# Reading an antibody interface with a DUF736 protein

The starting design is an antibody Fv modelled against a DUF736 domain-containing protein from Sphingomonadaceae, sitting across several target strands and loops. All structures and binding effects described here come from computation, not measurement.

Target: MNQITIGTFRRDNGSWKGRIQTLGLDAPLYLAEVDPRENEGKCPDMRVYLGDSADGLPIGEARHRPGGPGGFHIAVRIDGPLFPRPIDAMLLTAGHGDVHYLVWNRTPEPASGG

Starting design: VH: QVQLQESGPGLVKPSETLSLTCTVSGFSFINALIHWVRQAPGKGLEWLGVIDHEGTAGYNTPFTSRLTISVDTSKNQFSLKLSSVTAADTAVYYCARQRGRAFLHWGQGTLVTVSS VL: EIVLTQSPDFQSVTPKEKVTITCRASQSVGTVLHWYQQKPDQSPKLLIKHANQLLSGIPSRFSGSGSGTDFTLTINSLEAEDAATYYCQQYDSFPYTFGQGTKLEIK

The predicted pose of the binder on its target:
Amino acid sequence: MNQITIGTFRRDNGSWKGRIQTLGLDAPLYLAEVDPRENEGKCPDMRVYLGDSADGLPIGEARHRPGGPGGFHIAVRIDGPLFPRPIDAMLLTAGHGDVHYLVWNRTPEPASGG
Amino acid sequence: QVQLQESGPGLVKPSETLSLTCTVSGFSFINALIHWVRQAPGKGLEWLGVIDHEGTAGYNTPFTSRLTISVDTSKNQFSLKLSSVTAADTAVYYCARQRGRAFLHWGQGTLVTVSS
Amino acid sequence: EIVLTQSPDFQSVTPKEKVTITCRASQSVGTVLHWYQQKPDQSPKLLIKHANQLLSGIPSRFSGSGSGTDFTLTINSLEAEDAATYYCQQYDSFPYTFGQGTKLEIK
Repeated sequence: MNQITIGTFRRDNGSWKGRIQTLGLDAPLYLAEVDPRENEGKCPDMRVYLGDSADGLPIGEARHRPGGPGGFHIAVRIDGPLFPRPIDAMLLTAGHGDVHYLVWNRTPEPASGG
Repeated sequence: QVQLQESGPGLVKPSETLSLTCTVSGFSFINALIHWVRQAPGKGLEWLGVIDHEGTAGYNTPFTSRLTISVDTSKNQFSLKLSSVTAADTAVYYCARQRGRAFLHWGQGTLVTVSS
Repeated sequence: EIVLTQSPDFQSVTPKEKVTITCRASQSVGTVLHWYQQKPDQSPKLLIKHANQLLSGIPSRFSGSGSGTDFTLTINSLEAEDAATYYCQQYDSFPYTFGQGTKLEIK
């Protein structure tokens, strides 16, 4: 089963700025770390916003996970009332280049870590 | 209130396996990304490895052959086993919870001495 | 692996003075460098994340700067309670590493 690239991102001071590009959703996205002091037991690790900053509409959550080419990756979940099912994707984090890929597999089995 | 507490035997004989647990509370397990860090007496901090709530782990390169990190979700516990220990493994061992990419919450640490 | 070299290893300082601690990375870590304070017999405490983001509840006399390979922690008016060992740590690239530490003592 092959991974499908559905977006591209670049680093933004611990956050990520990019774009998702699928037939059902083609929009800028911003992944922001949540303030660790706010509601620590309930808050996600990161939030996903429509747009290019945390001022946009929150549409999902994300979290860091071990594994992947850079030793970790970011698991991204985007969901909303009009989605037939959530989009679950993995942001690849290796390197400091301008382009980091958001990848998706139809089958939600764990990606190989390292 | 997020809390982490390390526990273990205190004293381990050379060549044996060091076993520690980190008991956690105050946060959702899906948000659990737990690191192990150690500090030899009078020395600096050394990162050992990381694990998430699903049991996916990553290890620092010198430890890949001796170190196992695991999770038991039914007990809210993360565990560390380090095999074939020597005096060089004497240290205070910490578990720490990652938020974002930083280690925000730390346990109090537990000293393990390797001595015959 | 990325080696973090702190300077100085040790510094004896007078209260109210400005203190500067440096951390140099062997290769770029972007801004993914953090600073921890460890007082005797205590666990490390996160002070600054991502080079310059001061955590809530940390005194404003602490600040951080830098990107790439060269980073600085500054204490603008040292207080006696700031006597501790300070560590930089990178989370840019696996494996994650710490600097060797900088110990500050009060004269």

HC and LC mark the binder's heavy and light chains; residues without either label belong to the target. Numbering runs sequentially along each chain.

CDR-H1 lies along Gly41, Cys43 and Arg63, CDR-H2 meets Arg65 and Pro66, and CDR-H3 reaches Asp45, His64 and Phe72. The LC touches Asn13, Glu33 and Phe72, among others. Each mutant is made from and compared with the reference, the best design so far.

## 1. HC Asp52Leu and HC Gly100His

HC Asp52 forms a salt bridge with Arg65 and touches Pro66, while the HC Gly100 backbone hydrogen-bonds to Asp45 and His64. What happens when both change?

Prediction: The mutant scores far below the reference and cannot be placed reliably on the target. Lost charge pairing or crowding at CDR-H3 could be responsible, but the two changes cannot be separated here.

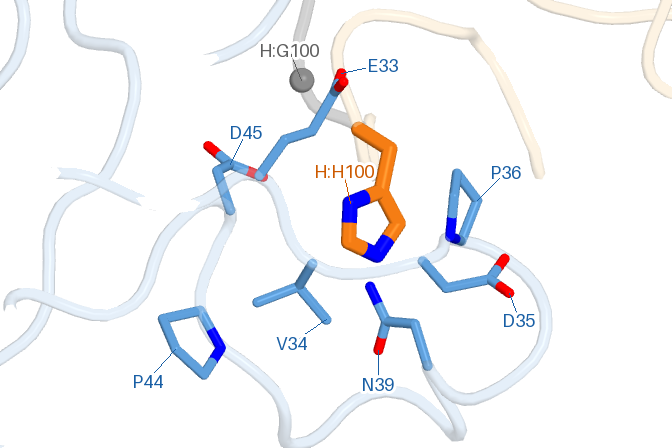
HC Gly100His, with the old residue gray, the new one orange and target residues, including Glu33, Pro36 and Asp45, blue. Here and below, any dashes link polar atoms that lie close in one sampled model; only those that persist from model to model count as bonds in the text.

## 2. HC Gly26Ala

HC Gly26 in CDR-H1 only grazes Gly41. Does an added methyl group matter?

Prediction: The modelled interface deteriorates. Alanine makes no lasting contact, HC Ile30 leaves Arg63, and HC Asn31 loses its bond to Cys43. Glycine may permit a backbone shape that positions the rest of the loop.

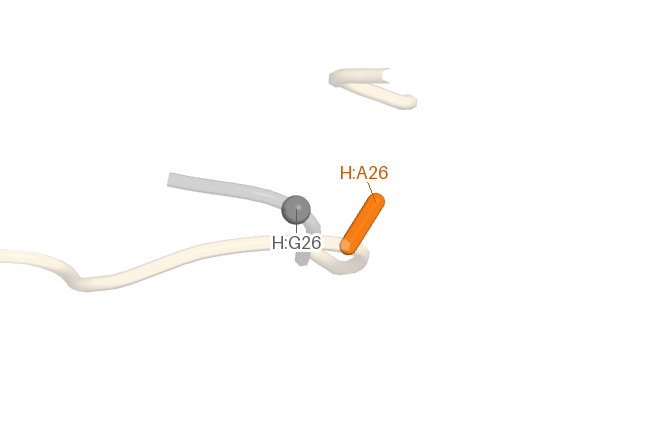
HC Gly26Ala, with the old binder overlaid on the new pose and no target residue close enough to draw.

## 3. HC Asn31Val

In CDR-H1, HC Asn31 hydrogen-bonds to the Cys43 backbone. How does valine fare in its place?

Prediction: It underperforms badly in silico. Valine finds no steady partner, and the neighbouring HC Ile30 loses Arg63. A hydrocarbon side chain cannot replace the amide's hydrogen bond, which probably helps hold this loop against the target.

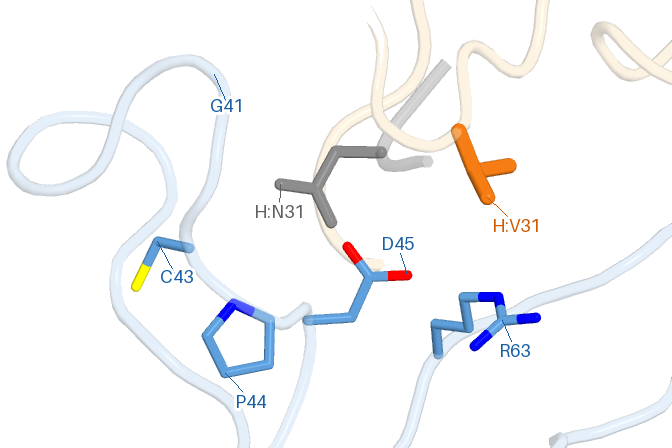
HC Asn31Val near Gly41, Cys43 and Arg63.

## 4. LC Lys49His

LC Lys49, a framework residue, forms a salt bridge with Glu33. What does histidine do here?

Prediction: The change is predicted to be harmful. Histidine rests against Pro36, the pose shifts, and CDR-H1 loses contacts with Gly41, Cys43 and Arg63. Shorter and mostly uncharged, histidine seems a poor partner for Glu33.

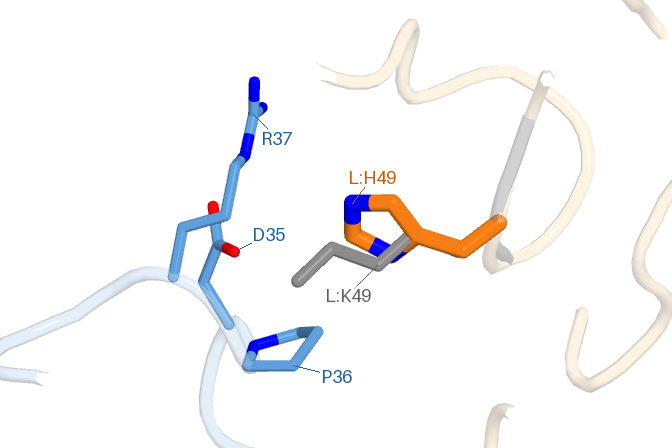
LC Lys49His near Asp35, Pro36 and Arg37, with the old binder overlaid on the new pose.

## 5. LC Lys49Gly

What if the LC Lys49 side chain that pairs with Glu33 is removed altogether?

Prediction: The modelled interface deteriorates sharply. Glycine has no consistent contact, the pose shifts, and the same CDR-H1 contacts disappear. HC Arg101 takes up a salt bridge with Glu33, apparently without compensating. Lysine may therefore help set the orientation of the whole Fv.

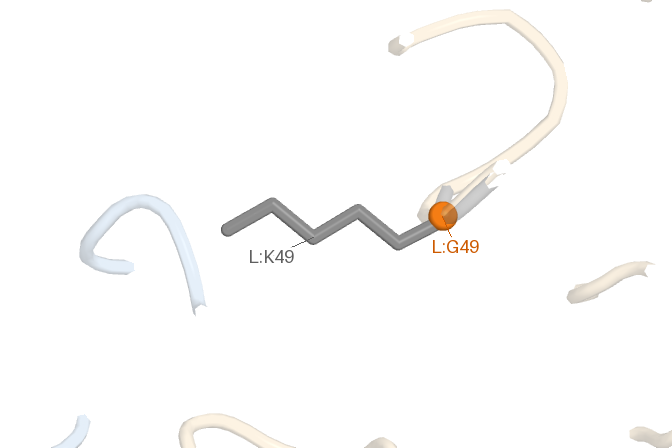
LC Lys49Gly, with the old binder overlaid on the new pose and no target residue within drawing range.

## 6. HC Gly100Thr

HC Gly100 in CDR-H3 bonds through its backbone to Asp45 and His64. What follows from giving it a threonine side chain?

Prediction: This mutant scores below the reference. Threonine touches Glu33 and Pro36, but the backbone bonds are gone, and HC Arg101 loses Glu33 and Phe72. A side chain here probably keeps the loop from approaching closely, which would also fit the earlier histidine mutant.

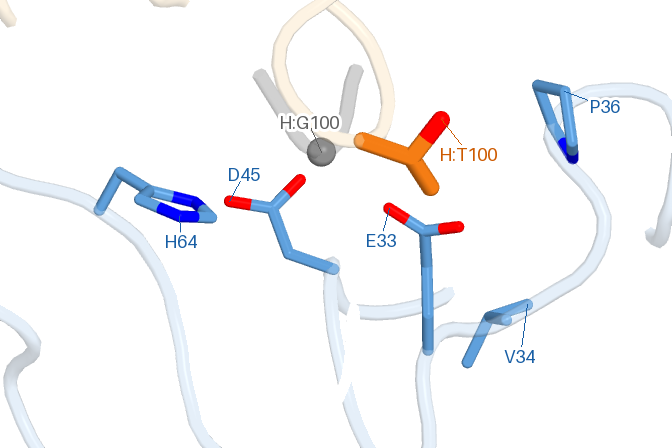
HC Gly100Thr among Glu33, Pro36, Asp45 and His64.

## 7. LC Tyr91Trp

LC Tyr91 in CDR-L3 lies against Phe72. How does a larger aromatic ring compare?

Prediction: Tryptophan is predicted to be very harmful. It does not keep the Phe72 contact, and although HC Val50 now reaches that ring, CDR-H1 loses contacts. The indole may be too bulky for the space tyrosine occupies.

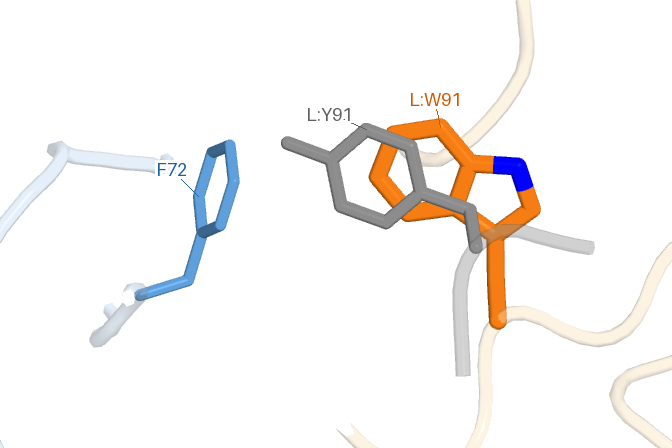
LC Tyr91Trp with Phe72.

## 8. HC Phe27Ser

The ring of HC Phe27 in CDR-H1 rests on Gly41. What is the effect of a small polar replacement?

Prediction: Serine underperforms by a wide margin in silico, and no dependable binding arrangement emerges. The phenyl ring likely covers the exposed backbone at Gly41 and may also support its own loop.

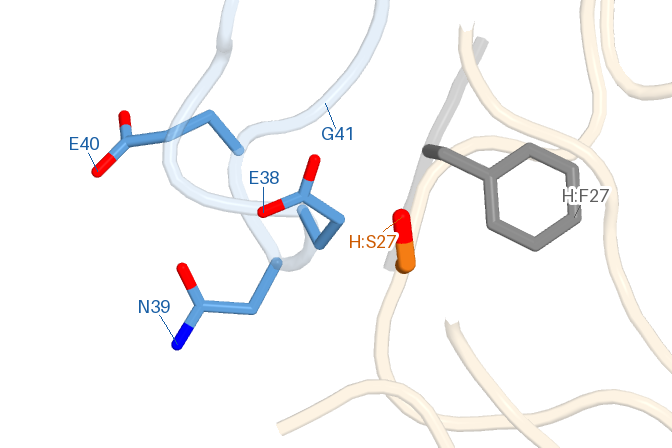
HC Phe27Ser beside the target loop from Glu38 to Gly41.

## 9. HC Ile30Val

HC Ile30 in CDR-H1 leans against Arg63. What does trimming one carbon do?

Prediction: The mutant scores far below the reference, with its placement uncertain. Valine may be too short to reach Arg63, though the contacts do not explain so large an effect.

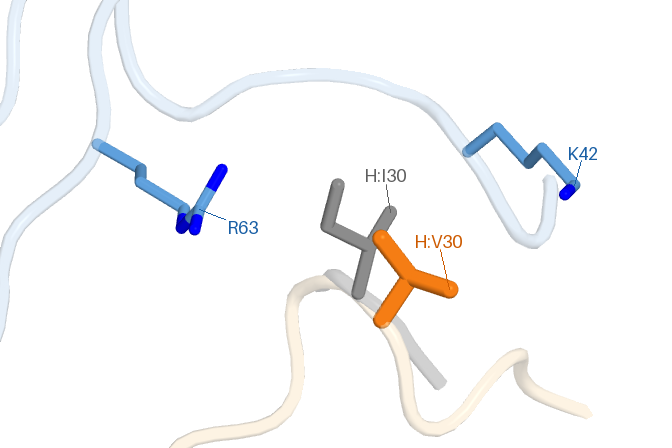
HC Ile30Val with Lys42 and Arg63.

## 10. HC Phe27Trp

How does the interface respond when HC Phe27, which covers Gly41, becomes tryptophan?

Prediction: This change is predicted to be strongly harmful, leaving no trustworthy pose. Since both serine and tryptophan fare poorly, the site seems to need a ring of about phenylalanine's size.

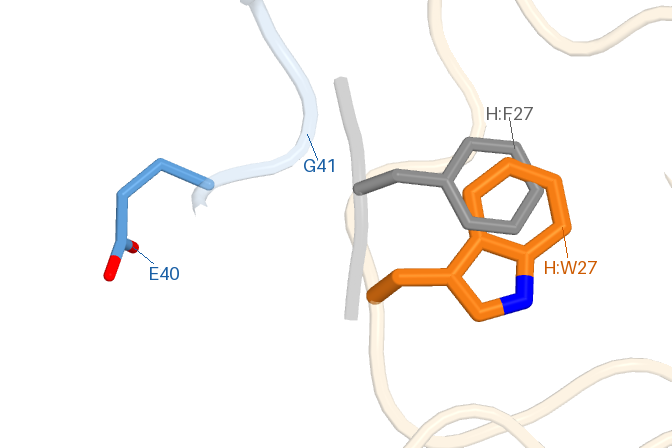
HC Phe27Trp beside Glu40 and Gly41.

## 11. HC Ser28Glu

HC Ser28 in CDR-H1 shares a backbone-to-backbone hydrogen bond with Gly41. Does an acidic side chain make a difference?

Prediction: The mutant outperforms in silico and becomes the reference. The backbone bond remains, HC Ile30 gains a backbone bond to Arg65, and HC Asn31 gains bonds to Gly41 and Arg63. Some contacts go, including the salt bridge from HC Glu54 to Arg65. Glutamate forms no salt bridge itself, but its charge may suit a surface bearing Lys42 and Arg63.

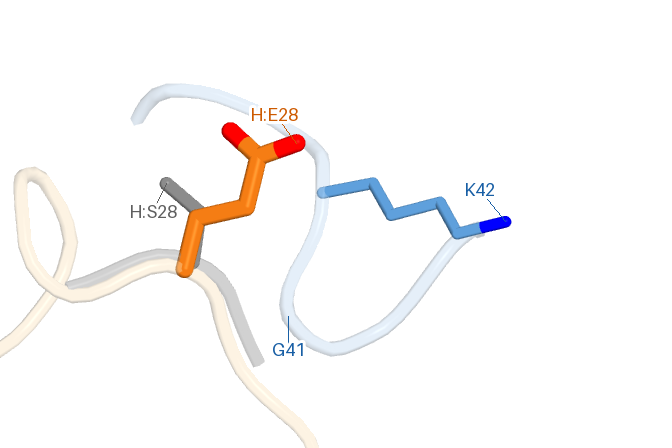
HC Ser28Glu with Gly41 and Lys42.

## 12. HC Gly26Lys

HC Gly26 makes only glancing contact with Gly41. What happens with a long, positive side chain there?

Prediction: The modelled interface deteriorates severely, and the binder's position becomes unclear. As with alanine, losing glycine's flexibility may distort CDR-H1. Positive charge near a basic target patch could add to the cost.

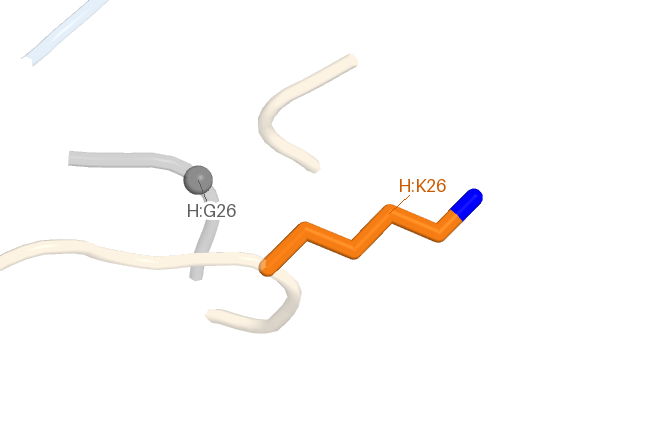
HC Gly26Lys, with no target residue near enough to show.

## 13. HC Ala32Gly and LC Gly30Tyr

HC Ala32 in CDR-H1 has no regular target partner, and LC Gly30 in CDR-L1 just brushes His96. What comes of shrinking one and enlarging the other?

Prediction: The pair scores above the reference, and both changes are carried forward. LC Tyr30 lies against Arg11, HC Gly32 still lacks a partner, and HC Asn31 loses its bond to Cys43. An aromatic ring suits arginine's flat guanidinium group, but neither change is tested alone, so the credit cannot be assigned.

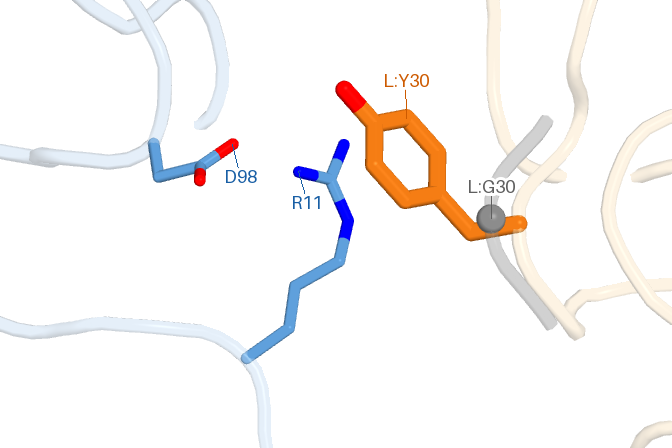
LC Gly30Tyr with Arg11 and Asp98.

## 14. LC Tyr96Leu

In the current reference, LC Tyr96 of CDR-L3 touches Phe72. How does leucine compare?

Prediction: The modelled interface improves, making this mutant the reference. Leucine has no persistent target contact, while HC Arg101 gains a hydrogen bond to His64. The benefit looks indirect: a smaller residue may give CDR-H3 room to settle.

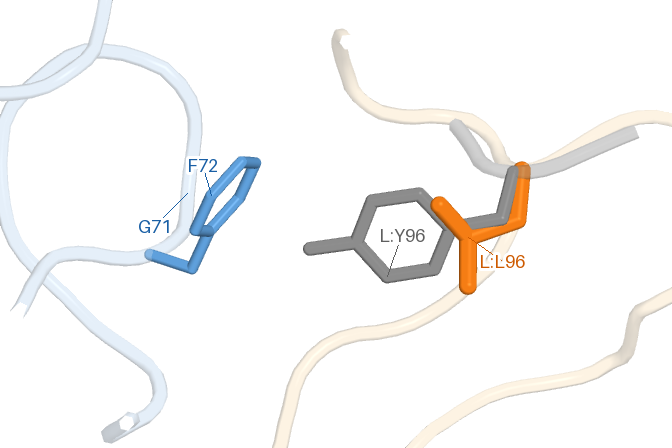
LC Tyr96Leu near Gly71 and Phe72.

## 15. HC Asn31Glu and HC Asp52Met

HC Asn31 now hydrogen-bonds to Arg63 and the Lys42 backbone and touches Cys43, while HC Asp52 rests on Pro66. What does replacing both do?

Prediction: Together they underperform in silico. HC Glu31 forms a salt bridge with Arg63, touches Lys42 and bonds backbone-to-backbone with Gly41, and HC Met52 lies along Arg65 and Pro66. However, HC Glu28 loses Gly41 and Lys42, and HC Ile30 loses its packing against Arg63. The new contacts may displace more useful ones, though either change could be the cause.

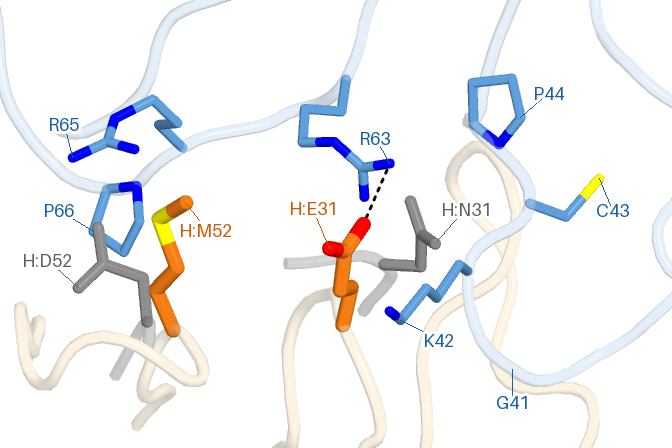
HC Asn31Glu and HC Asp52Met with Gly41, Lys42, Arg63, Arg65 and Pro66.

## 16. HC Ile30Glu

HC Ile30 lies against Arg63 and now also bonds to it through the backbone. What does a negative charge do here?

Prediction: The change is predicted to be harmless, scoring about level with the reference, which keeps isoleucine. Glutamate preserves those contacts and adds a salt bridge with Arg63 and a backbone bond to Arg65. Given the valine result, reach may matter more than hydrophobicity, while the cost of desolvating a charge may cancel the new bridge.

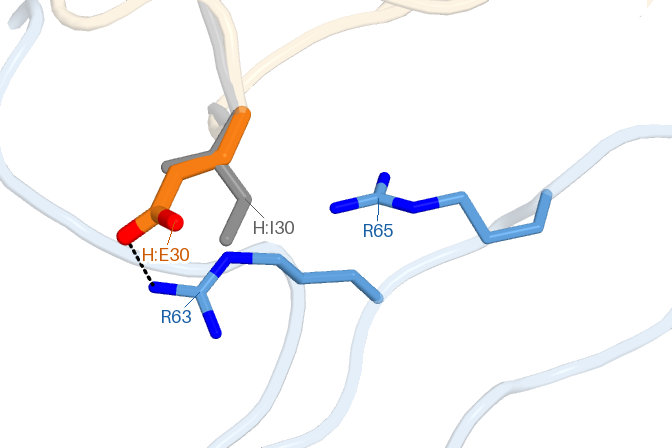
HC Ile30Glu with Arg63 and Arg65.

## 17. LC Lys49Val and LC His50Arg

LC Lys49 pairs with Glu33 and touches Pro36, while LC His50 in CDR-L2 touches Gly14 and hydrogen-bonds to Glu33. What if the positive charge moves one position along?

Prediction: The mutant scores far below the reference. Valine retains Pro36, and arginine retains Gly14 and forms a salt bridge with Glu33, but CDR-H1 loses contacts with Lys42, Cys43 and His64. The geometry of the charge pair may matter, in keeping with the other LC Lys49 mutants, although arginine's own effect is not isolated.

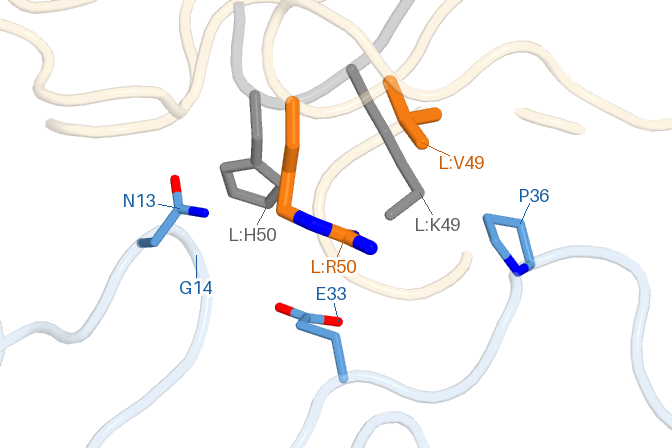
LC Lys49Val and LC His50Arg with Asn13, Gly14, Glu33 and Pro36.

## The resulting design

The best design overall is mutant 14, which carries HC Ser28Glu, HC Ala32Gly, LC Gly30Tyr and LC Tyr96Leu. It scores far above the start, and its interface is predicted with confidence.

Final design: VH: QVQLQESGPGLVKPSETLSLTCTVSGFEFINGLIHWVRQAPGKGLEWLGVIDHEGTAGYNTPFTSRLTISVDTSKNQFSLKLSSVTAADTAVYYCARQRGRAFLHWGQGTLVTVSS VL: EIVLTQSPDFQSVTPKEKVTITCRASQSVYTVLHWYQQKPDQSPKLLIKHANQLLSGIPSRFSGSGSGTDFTLTINSLEAEDAATYYCQQYDSFPLTFGQGTKLEIK

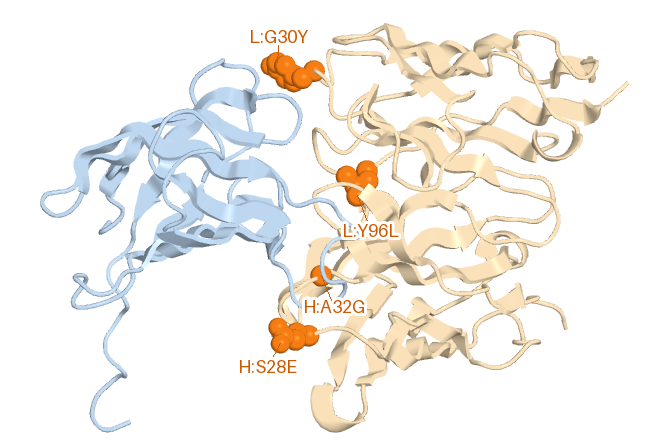
The whole final complex, with the target pale blue, the binder pale orange and side chains that differ from the start as orange spheres.

## What this target wants from a binder

The predictions favor a CDR-H1 fitted closely to Arg63 and the Gly41–Cys43 loop. That means a flexible HC Gly26, a phenyl ring at HC Phe27, an acidic HC Glu28 and a hydrogen-bonding amide at HC Asn31. At HC position 30, either isoleucine or glutamate reaches Arg63.

In CDR-H3, they favor HC Gly100, whose backbone can approach Asp45 and His64, with the flanking HC Arg99 and HC Arg101 adding contacts. On the other chain, they favor LC Lys49 paired with Glu33, LC Tyr91 against Phe72 and the smaller LC Leu96 nearby. LC Tyr30 against Arg11 is supported only in combination with HC Gly32.

The changes to avoid, by these predictions, are side chains at HC Gly26 or HC Gly100, tryptophan at HC Phe27 or LC Tyr91, shrinking HC Phe27 or HC Ile30, a hydrophobic replacement for HC Asn31, and loss of LC Lys49. A new local contact is no guarantee of a better modelled interface, especially when CDR-H1 loses contacts in return.